Editing a minibinder against the chromophore lyase CpcS/CpeS

The target is the chromophore lyase CpcS/CpeS from Spirulina, or possibly one domain of it: MDIQTFLTQCAGKWFAQRTTYQLIDNQSESSKSELVIEGLAPDAAPVQALCAEGNVTEDQVWAGLAIHWDNHVDWGQTPEKGSTTLALAATEPHAPQGQLLRAGLGVGRYVLAADESLLLTVDQGERTYEERIWFASENLRFRTVTITEGNAVAQTAFYSEIRRMQD

The starting design is a 67-residue minibinder: SDEEVILMFKESLKYLKKHEGNPYSYAQNKVIVKFLYIQFLDYAKKNSSEEVEKIKEEFAEALAKFN

The site lies mostly on the target's beta strands. It mixes aromatic side chains (Phe15, Trp134, Phe142, Phe158) with polar ones (Gln17, Thr19, Ser160), and a loop adds Arg164. The binder meets this surface with its first two helices. Each variant is made from the best design so far, called the incumbent. All structures and outcomes here are computed predictions, untested by experiment.

The first variant combines Ser12→Asn on helix 1 with Leu36→Val on helix 2. Both original residues rest against the target's Phe142, and Leu36 also meets Phe158. Predicted binding is far weaker than in the incumbent. No reliable placement of the binder emerges, so contacts cannot tell us which edit is responsible.

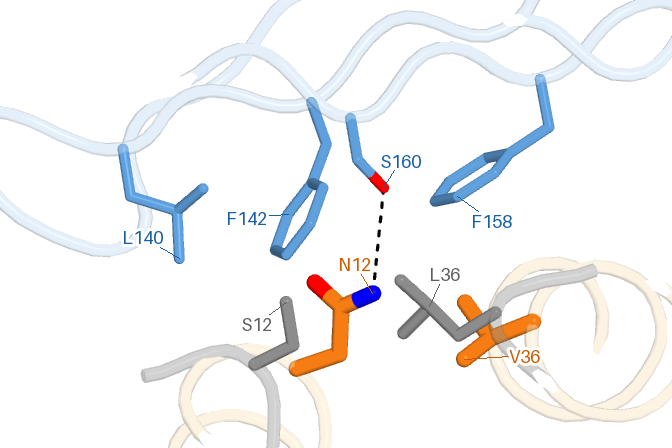
Ser12→Asn and Leu36→Val, with old side chains in gray, new ones in orange, and the target's Leu140, Phe142, Phe158 and Ser160 in blue. The close-ups each come from a single predicted structure, whose polar contacts are dashed; some don't hold up in repeat predictions, and the text doesn't count them.

Next come Phe35→Gln and Gln39→Tyr, both on helix 2. Phe35 lies against the target's Thr19 and Phe158, while Gln39 hydrogen-bonds to the target's Thr19, Ser160 and Gln17 backbone. Placed in the incumbent, these edits shift modelled binding sharply for the worse. The bound arrangement is uncertain, but the pair plausibly sacrifices both aromatic packing and a well-fitted amide.

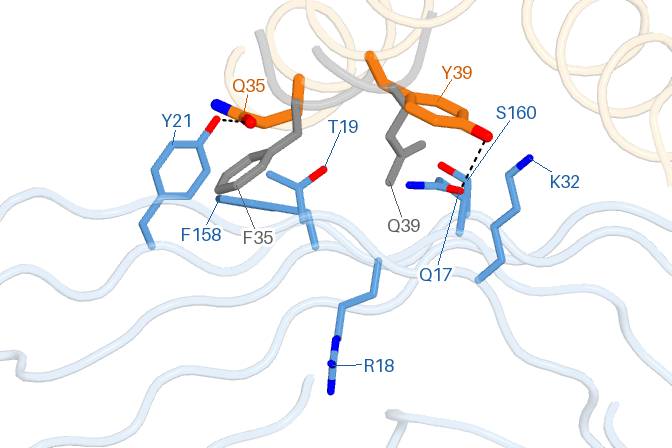
Gln39→Tyr and Phe35→Gln, with target residues including Gln17, Thr19, Phe158 and Ser160.

Leu36→Ala shortens the side chain that meets the target's Phe142 and Phe158, and Lys46→Glu reverses a charge with no lasting target contact. Relative to the incumbent, predicted binding deteriorates greatly. Ala36 only grazes Phe158, and the binder's Asp42 loses its salt bridge to the target's Lys32. Lost hydrophobic packing is a likely cause, though the charge reversal may contribute.

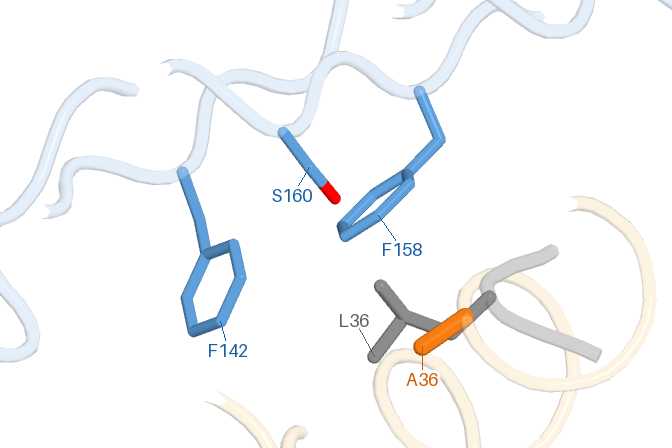
Leu36→Ala beside the target's Phe142, Phe158 and Ser160.

Glu11→Val, on helix 1, is paired with Gln39→Tyr. Glu11 brushes the target's Ser137 and Leu140, and Gln39 bonds to its polar patch of Gln17, Thr19 and Ser160. This variant is expected to bind much more weakly than the incumbent, and it has no dependable pose. Suspicion falls on the bulky tyrosine, shared with an earlier variant, although neither isolates it.

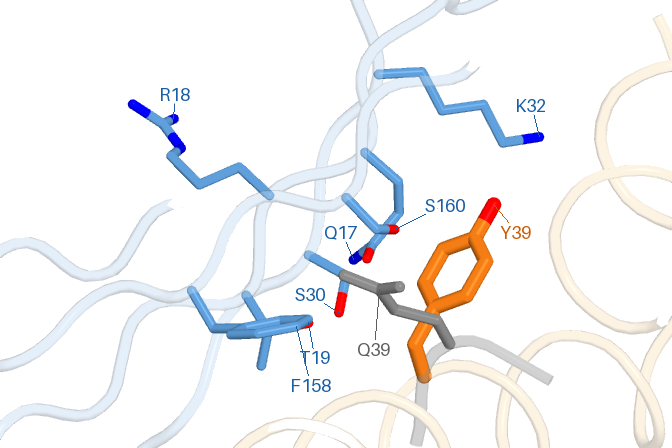
Gln39→Tyr among target residues including Gln17, Thr19, Phe158 and Ser160.

Gln28→Lys and Leu36→Lys put positive charges on helix 2, where Gln28 touches the target's Trp134 and Leu36 its Phe142 and Phe158. Together they shift computed binding unfavorably. Lys28 forms a salt bridge with the target's Asp115, and Lys36 leaves Phe142 to hydrogen-bond with the target's Gln17 and Ser160. The new bonds may not repay the cost of drawing a charge out of water and placing it beside aromatic rings.

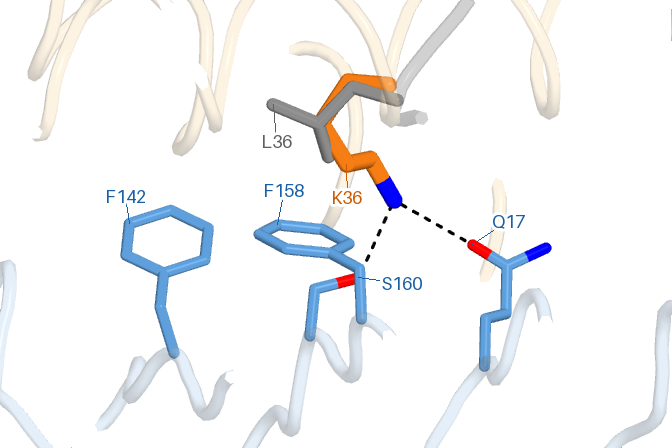
Leu36→Lys with the target's Gln17, Phe142, Phe158 and Ser160.

Glu11→Arg changes a residue lightly touching the target's Ser137 and Leu140, while Phe35→Asp replaces the ring against its Thr19 and Phe158. Predicted binding deteriorates severely. The binder cannot be placed with confidence, but a carboxylate would probably be a poor partner for Phe158.

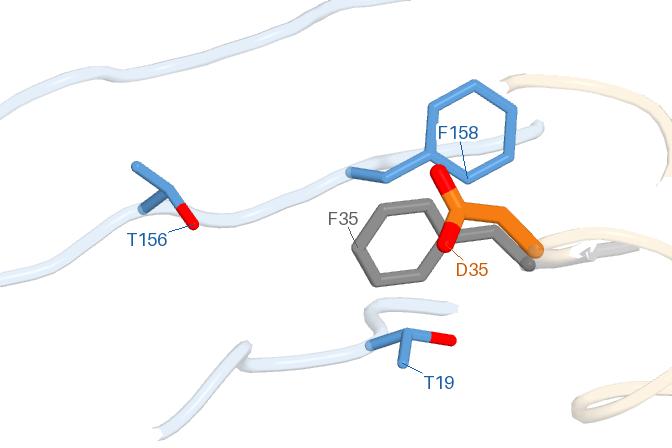
Phe35→Asp near the target's Thr19, Thr156 and Phe158.

Ile32→Asp and Gln39→Ile follow. Ile32, on helix 2, sits against the target's Trp134 and Phe158, and Gln39 serves the polar patch. The modelled association is far weaker than the incumbent's, with no trustworthy geometry. Either mismatch could explain this: a charge now stands where aromatic rings were contacted, and a hydrocarbon where hydrogen bonds were made.

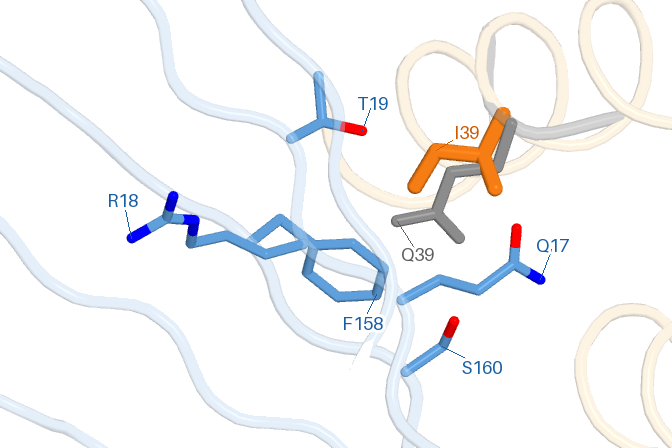
Gln39→Ile, with the variant laid onto the earlier design's pose, near the target's Gln17, Arg18, Thr19, Phe158 and Ser160.

On helix 1, Glu3→Val and Ser12→Val alter residues touching the target's Met165 and Phe142, respectively. They move predicted binding strongly in the unfavorable direction, and the starting design remains the incumbent. There is no clear pose to interpret, though beta-branched valine generally suits helices only modestly and might crowd position 12.

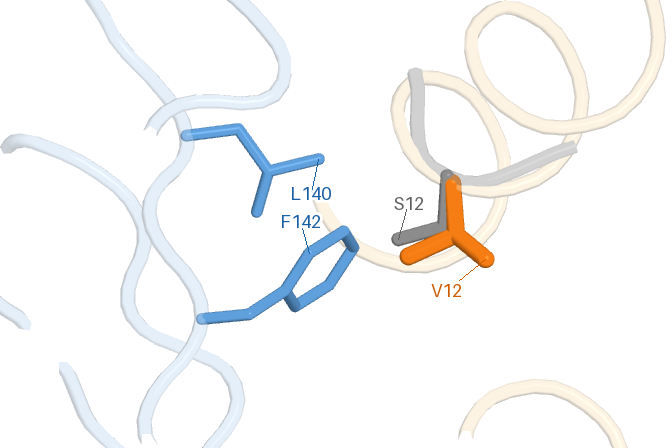
Ser12→Val beside the target's Leu140 and Phe142.

Gln28→Leu and Ile32→Val change two residues that rest on the target's Trp134, with Ile32 also reaching Phe158. Predicted binding improves, and both edits enter the new incumbent. Leu28 lies against the target's Arg132 and Trp134, while Val32 keeps the isoleucine's partners and adds the target's Phe142. The binder's Tyr15 also settles against Trp134. A closer hydrophobic fit around that tryptophan seems likely, though the credit cannot be divided.

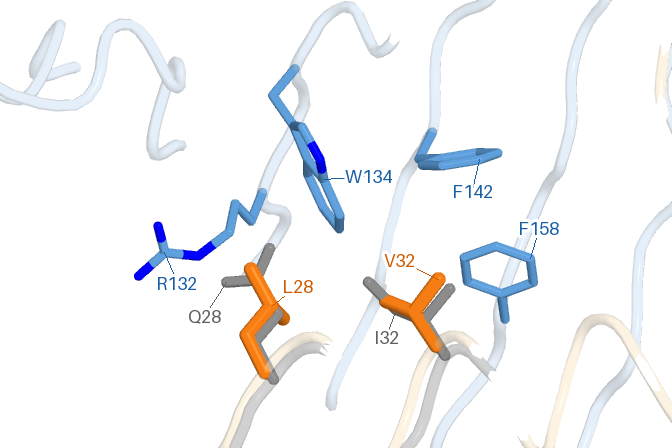
Ile32→Val and Gln28→Leu with the target's Arg132, Trp134, Phe142 and Phe158.

The next variant carries Glu4→Trp and Leu36→His. Glu4, early in helix 1, makes a salt bridge with the target's Arg164 and a hydrogen bond to its Met165 backbone; Leu36 covers its Phe142 and Phe158. Computed binding is much weaker than in the incumbent. The binder adopts a different pose, in which Trp4 has no stable partner and His36 hydrogen-bonds to the target's Gln17, Thr19 and Ser160. Those bonds apparently cannot make up for the original arrangement.

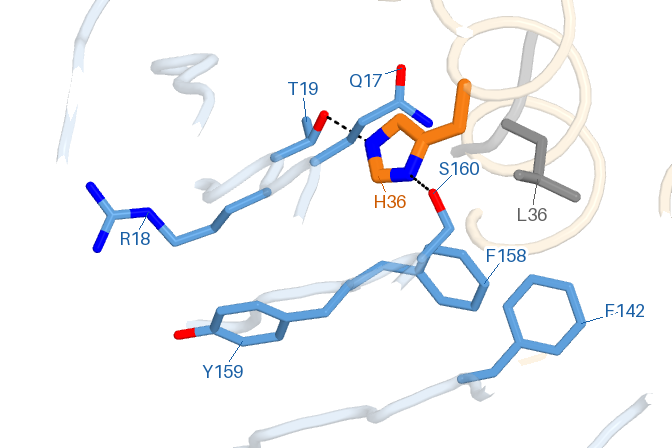
Leu36→His with target residues including Gln17, Thr19, Phe142, Phe158 and Ser160.

Glu4→Asp shortens the acid contacting the target's Arg164 and Met165, and Ser12→Pro replaces a serine that now only skims its Leu140 and Phe142. The pair shifts expected binding markedly for the worse. Asp4 keeps the salt bridge and Pro12 presses against Leu140 and Phe142, but the binder's Tyr15 loses its hydrogen bond to the target's Trp134, and contacts with Met165 disappear. Proline lacks a backbone NH and may distort helix 1.

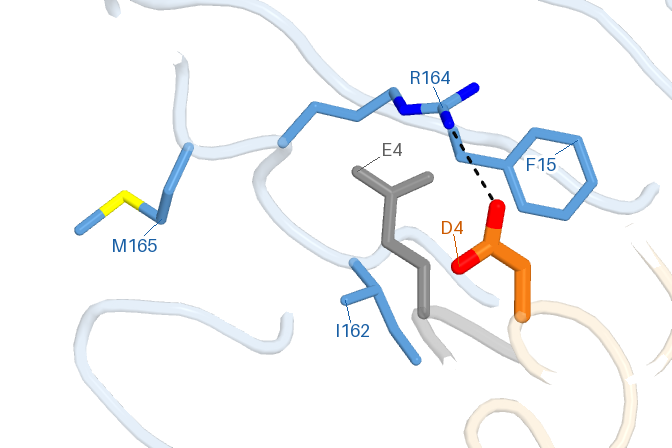
Glu4→Asp near the target's Phe15, Ile162, Arg164 and Met165.

Ser12→Gly removes that same lightly engaged side chain, while Phe35→Leu replaces a ring now touching the target's Thr19, Tyr21 and Phe158. Relative to the incumbent, modelled binding deteriorates greatly. Leu35 retains only Phe158, which the binder's Leu36 no longer contacts, and Gly12 stays marginal. Leucine may cover too little surface, and flexible glycine may loosen the helix.

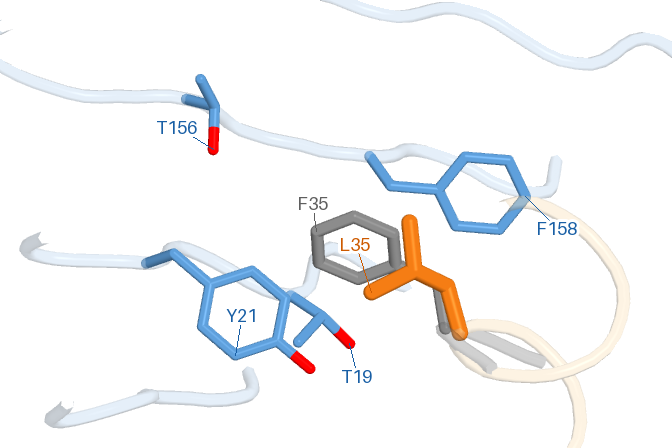
Phe35→Leu with the target's Thr19, Tyr21, Thr156 and Phe158.

Tyr15→Leu comes with the reversion Leu28→Gln. The binder's Tyr15 hydrogen-bonds to the target's Trp134 and nestles against it, Ala136 and Phe142; Leu28 meets the target's Arg132 and Trp134. The variant is predicted to bind far more weakly, and its pose is unresolved. Because the starting design docks with Gln28, losing the tyrosine's ring and hydroxyl is the likelier cause.

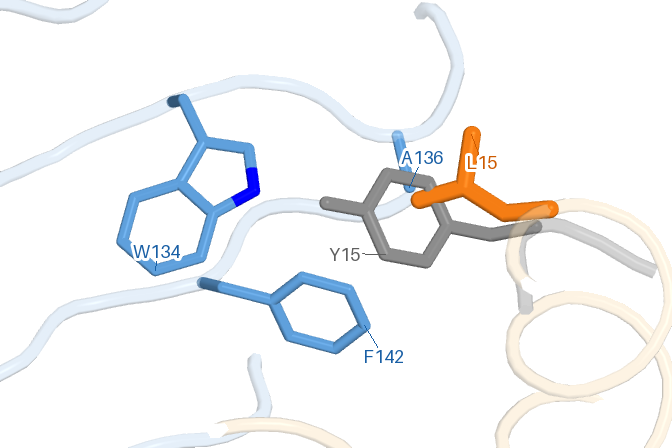
Tyr15→Leu beside the target's Trp134, Ala136 and Phe142.

Met8→Ser and Leu28→Lys are tried together. Met8 reaches from helix 1 to the target's Gln17, Ser160 and Ile162, and Leu28 to its Arg132 and Trp134. These edits leave predicted binding about where it was, and neither is kept. Ser8 still touches Ile162 and hydrogen-bonds to Ser160, which loses its bond to the binder's Gln39. Lys28 keeps Trp134 and pairs with the target's Asp115. New polar contacts may roughly offset what is lost.

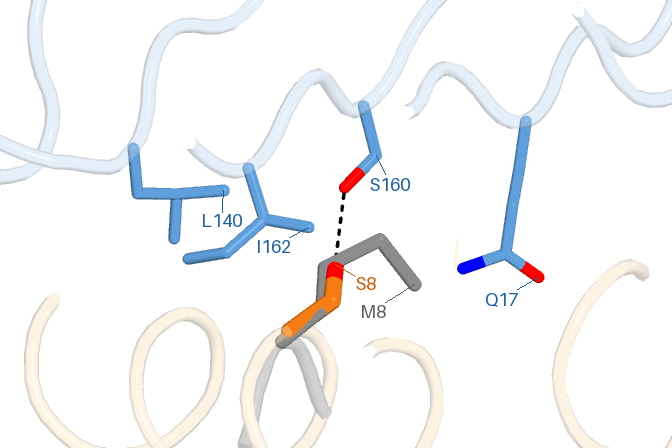
Met8→Ser with the target's Gln17, Leu140, Ser160 and Ile162.

Glu11→Leu now accompanies Leu28→Lys. Glu11 skims the target's Ser137 and Leu140, and Leu28 still rests on its Arg132 and Trp134. Computed binding deteriorates. Leu11 makes only glancing contacts, Lys28 again bridges to the target's Asp115, and helix 1 loses contacts with the target's Met165. Since Lys28 also appears in the preceding, neutral variant, a poorly buried Leu11 may be the liability, but the contacts do not settle it.

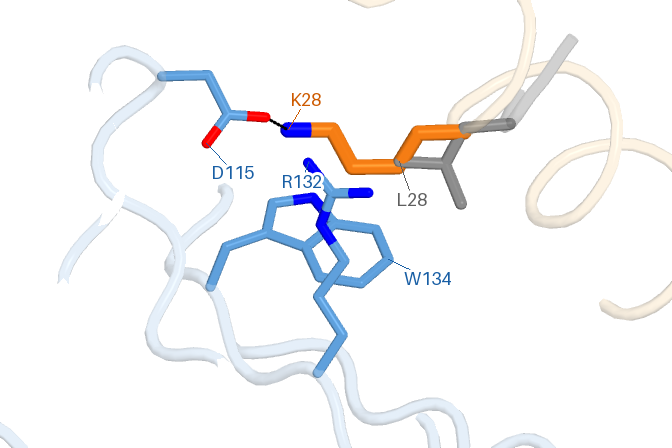
Leu28→Lys near the target's Asp115, Arg132 and Trp134.

Glu4→Asp is next combined with Val5→Ser. Glu4 engages the target's Arg164 and Met165, and Val5 leans on its Phe15. Predicted binding is stronger than in the incumbent, so both edits are carried forward. Asp4 keeps the Arg164 salt bridge and now lies against Phe15, while Ser5 only brushes the target's Phe15 and Gln17. Contacts with Met165 fall away. The smaller side chains may seat this end of the helix better, and the result points to proline as the trouble in the earlier Asp4 variant.

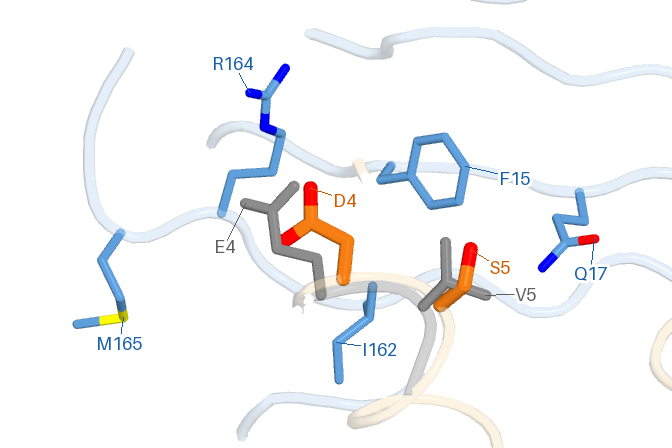
Glu4→Asp and Val5→Ser with the target's Phe15, Gln17, Ile162, Arg164 and Met165.

Leu28→Arg and Leu36→Lys replace one leucine on the target's Arg132 and Trp134 and another on its Phe142 and Phe158. They shift modelled binding unfavorably. Arg28 forms a salt bridge with the target's Asp115. Lys36 again trades Phe142 for hydrogen bonds to the target's Gln17 and Ser160, while the binder's Gln39 loses its bond to the Gln17 backbone. The lysine may be competing with Gln39 for the polar patch.

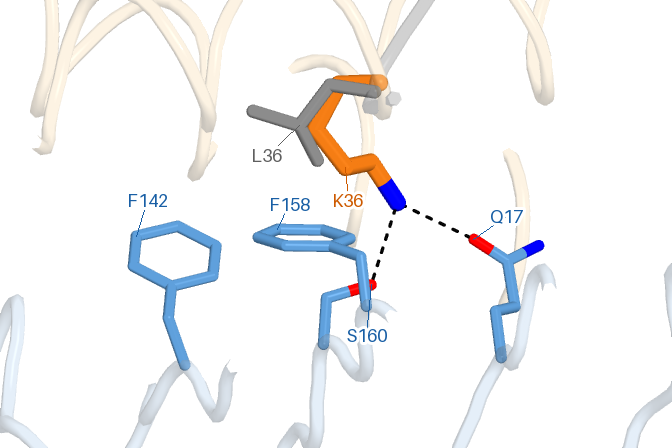
Leu36→Lys beside the target's Gln17, Phe142, Phe158 and Ser160.

The best design overall carries Glu4→Asp, Val5→Ser, Gln28→Leu and Ile32→Val. It is predicted to bind far better than the start, with a confidently modelled interface.

Its sequence is: SDEDSILMFKESLKYLKKHEGNPYSYALNKVVVKFLYIQFLDYAKKNSSEEVEKIKEEFAEALAKFN

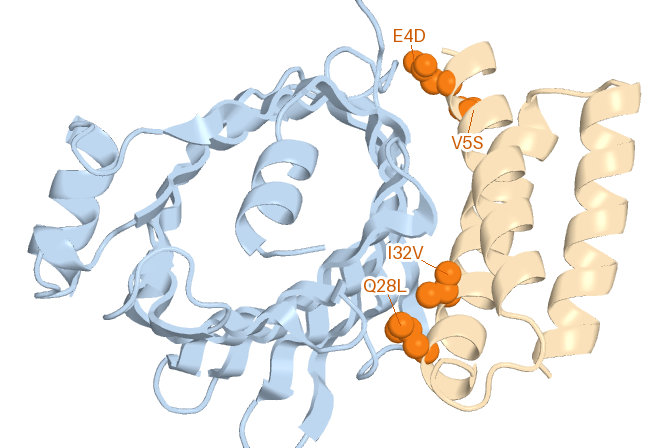
The whole final complex, with the target pale blue, the binder pale orange, and side chains that differ from the start as orange spheres.

The predictions favor a hydrophobic face over the target's Trp134, Phe142 and Phe158, though paired edits make each position's preference an inference. On the binder, that means aliphatic side chains at Leu28, Val32 and Leu36, a broad ring at Phe35, and Tyr15 to both pack against and hydrogen-bond with Trp134. Beside this face, they favor the amide of Gln39 for the target's Gln17, Thr19 and Ser160, and a short acid at position 4 for its Arg164, with a small serine next door. Binder positions 8 and 28 show some tolerance for polar residues that find partners.

They disfavor shrinking Leu36 or making it polar, putting acids at positions 32 or 35, giving up the rings at 15 or 35, and replacing Gln39 with tyrosine or isoleucine. Ser12 is best left alone, since every variant that changes it fares far worse. On this target, an added hydrogen bond or salt bridge is not expected to help when it costs packing on the central aromatic rings.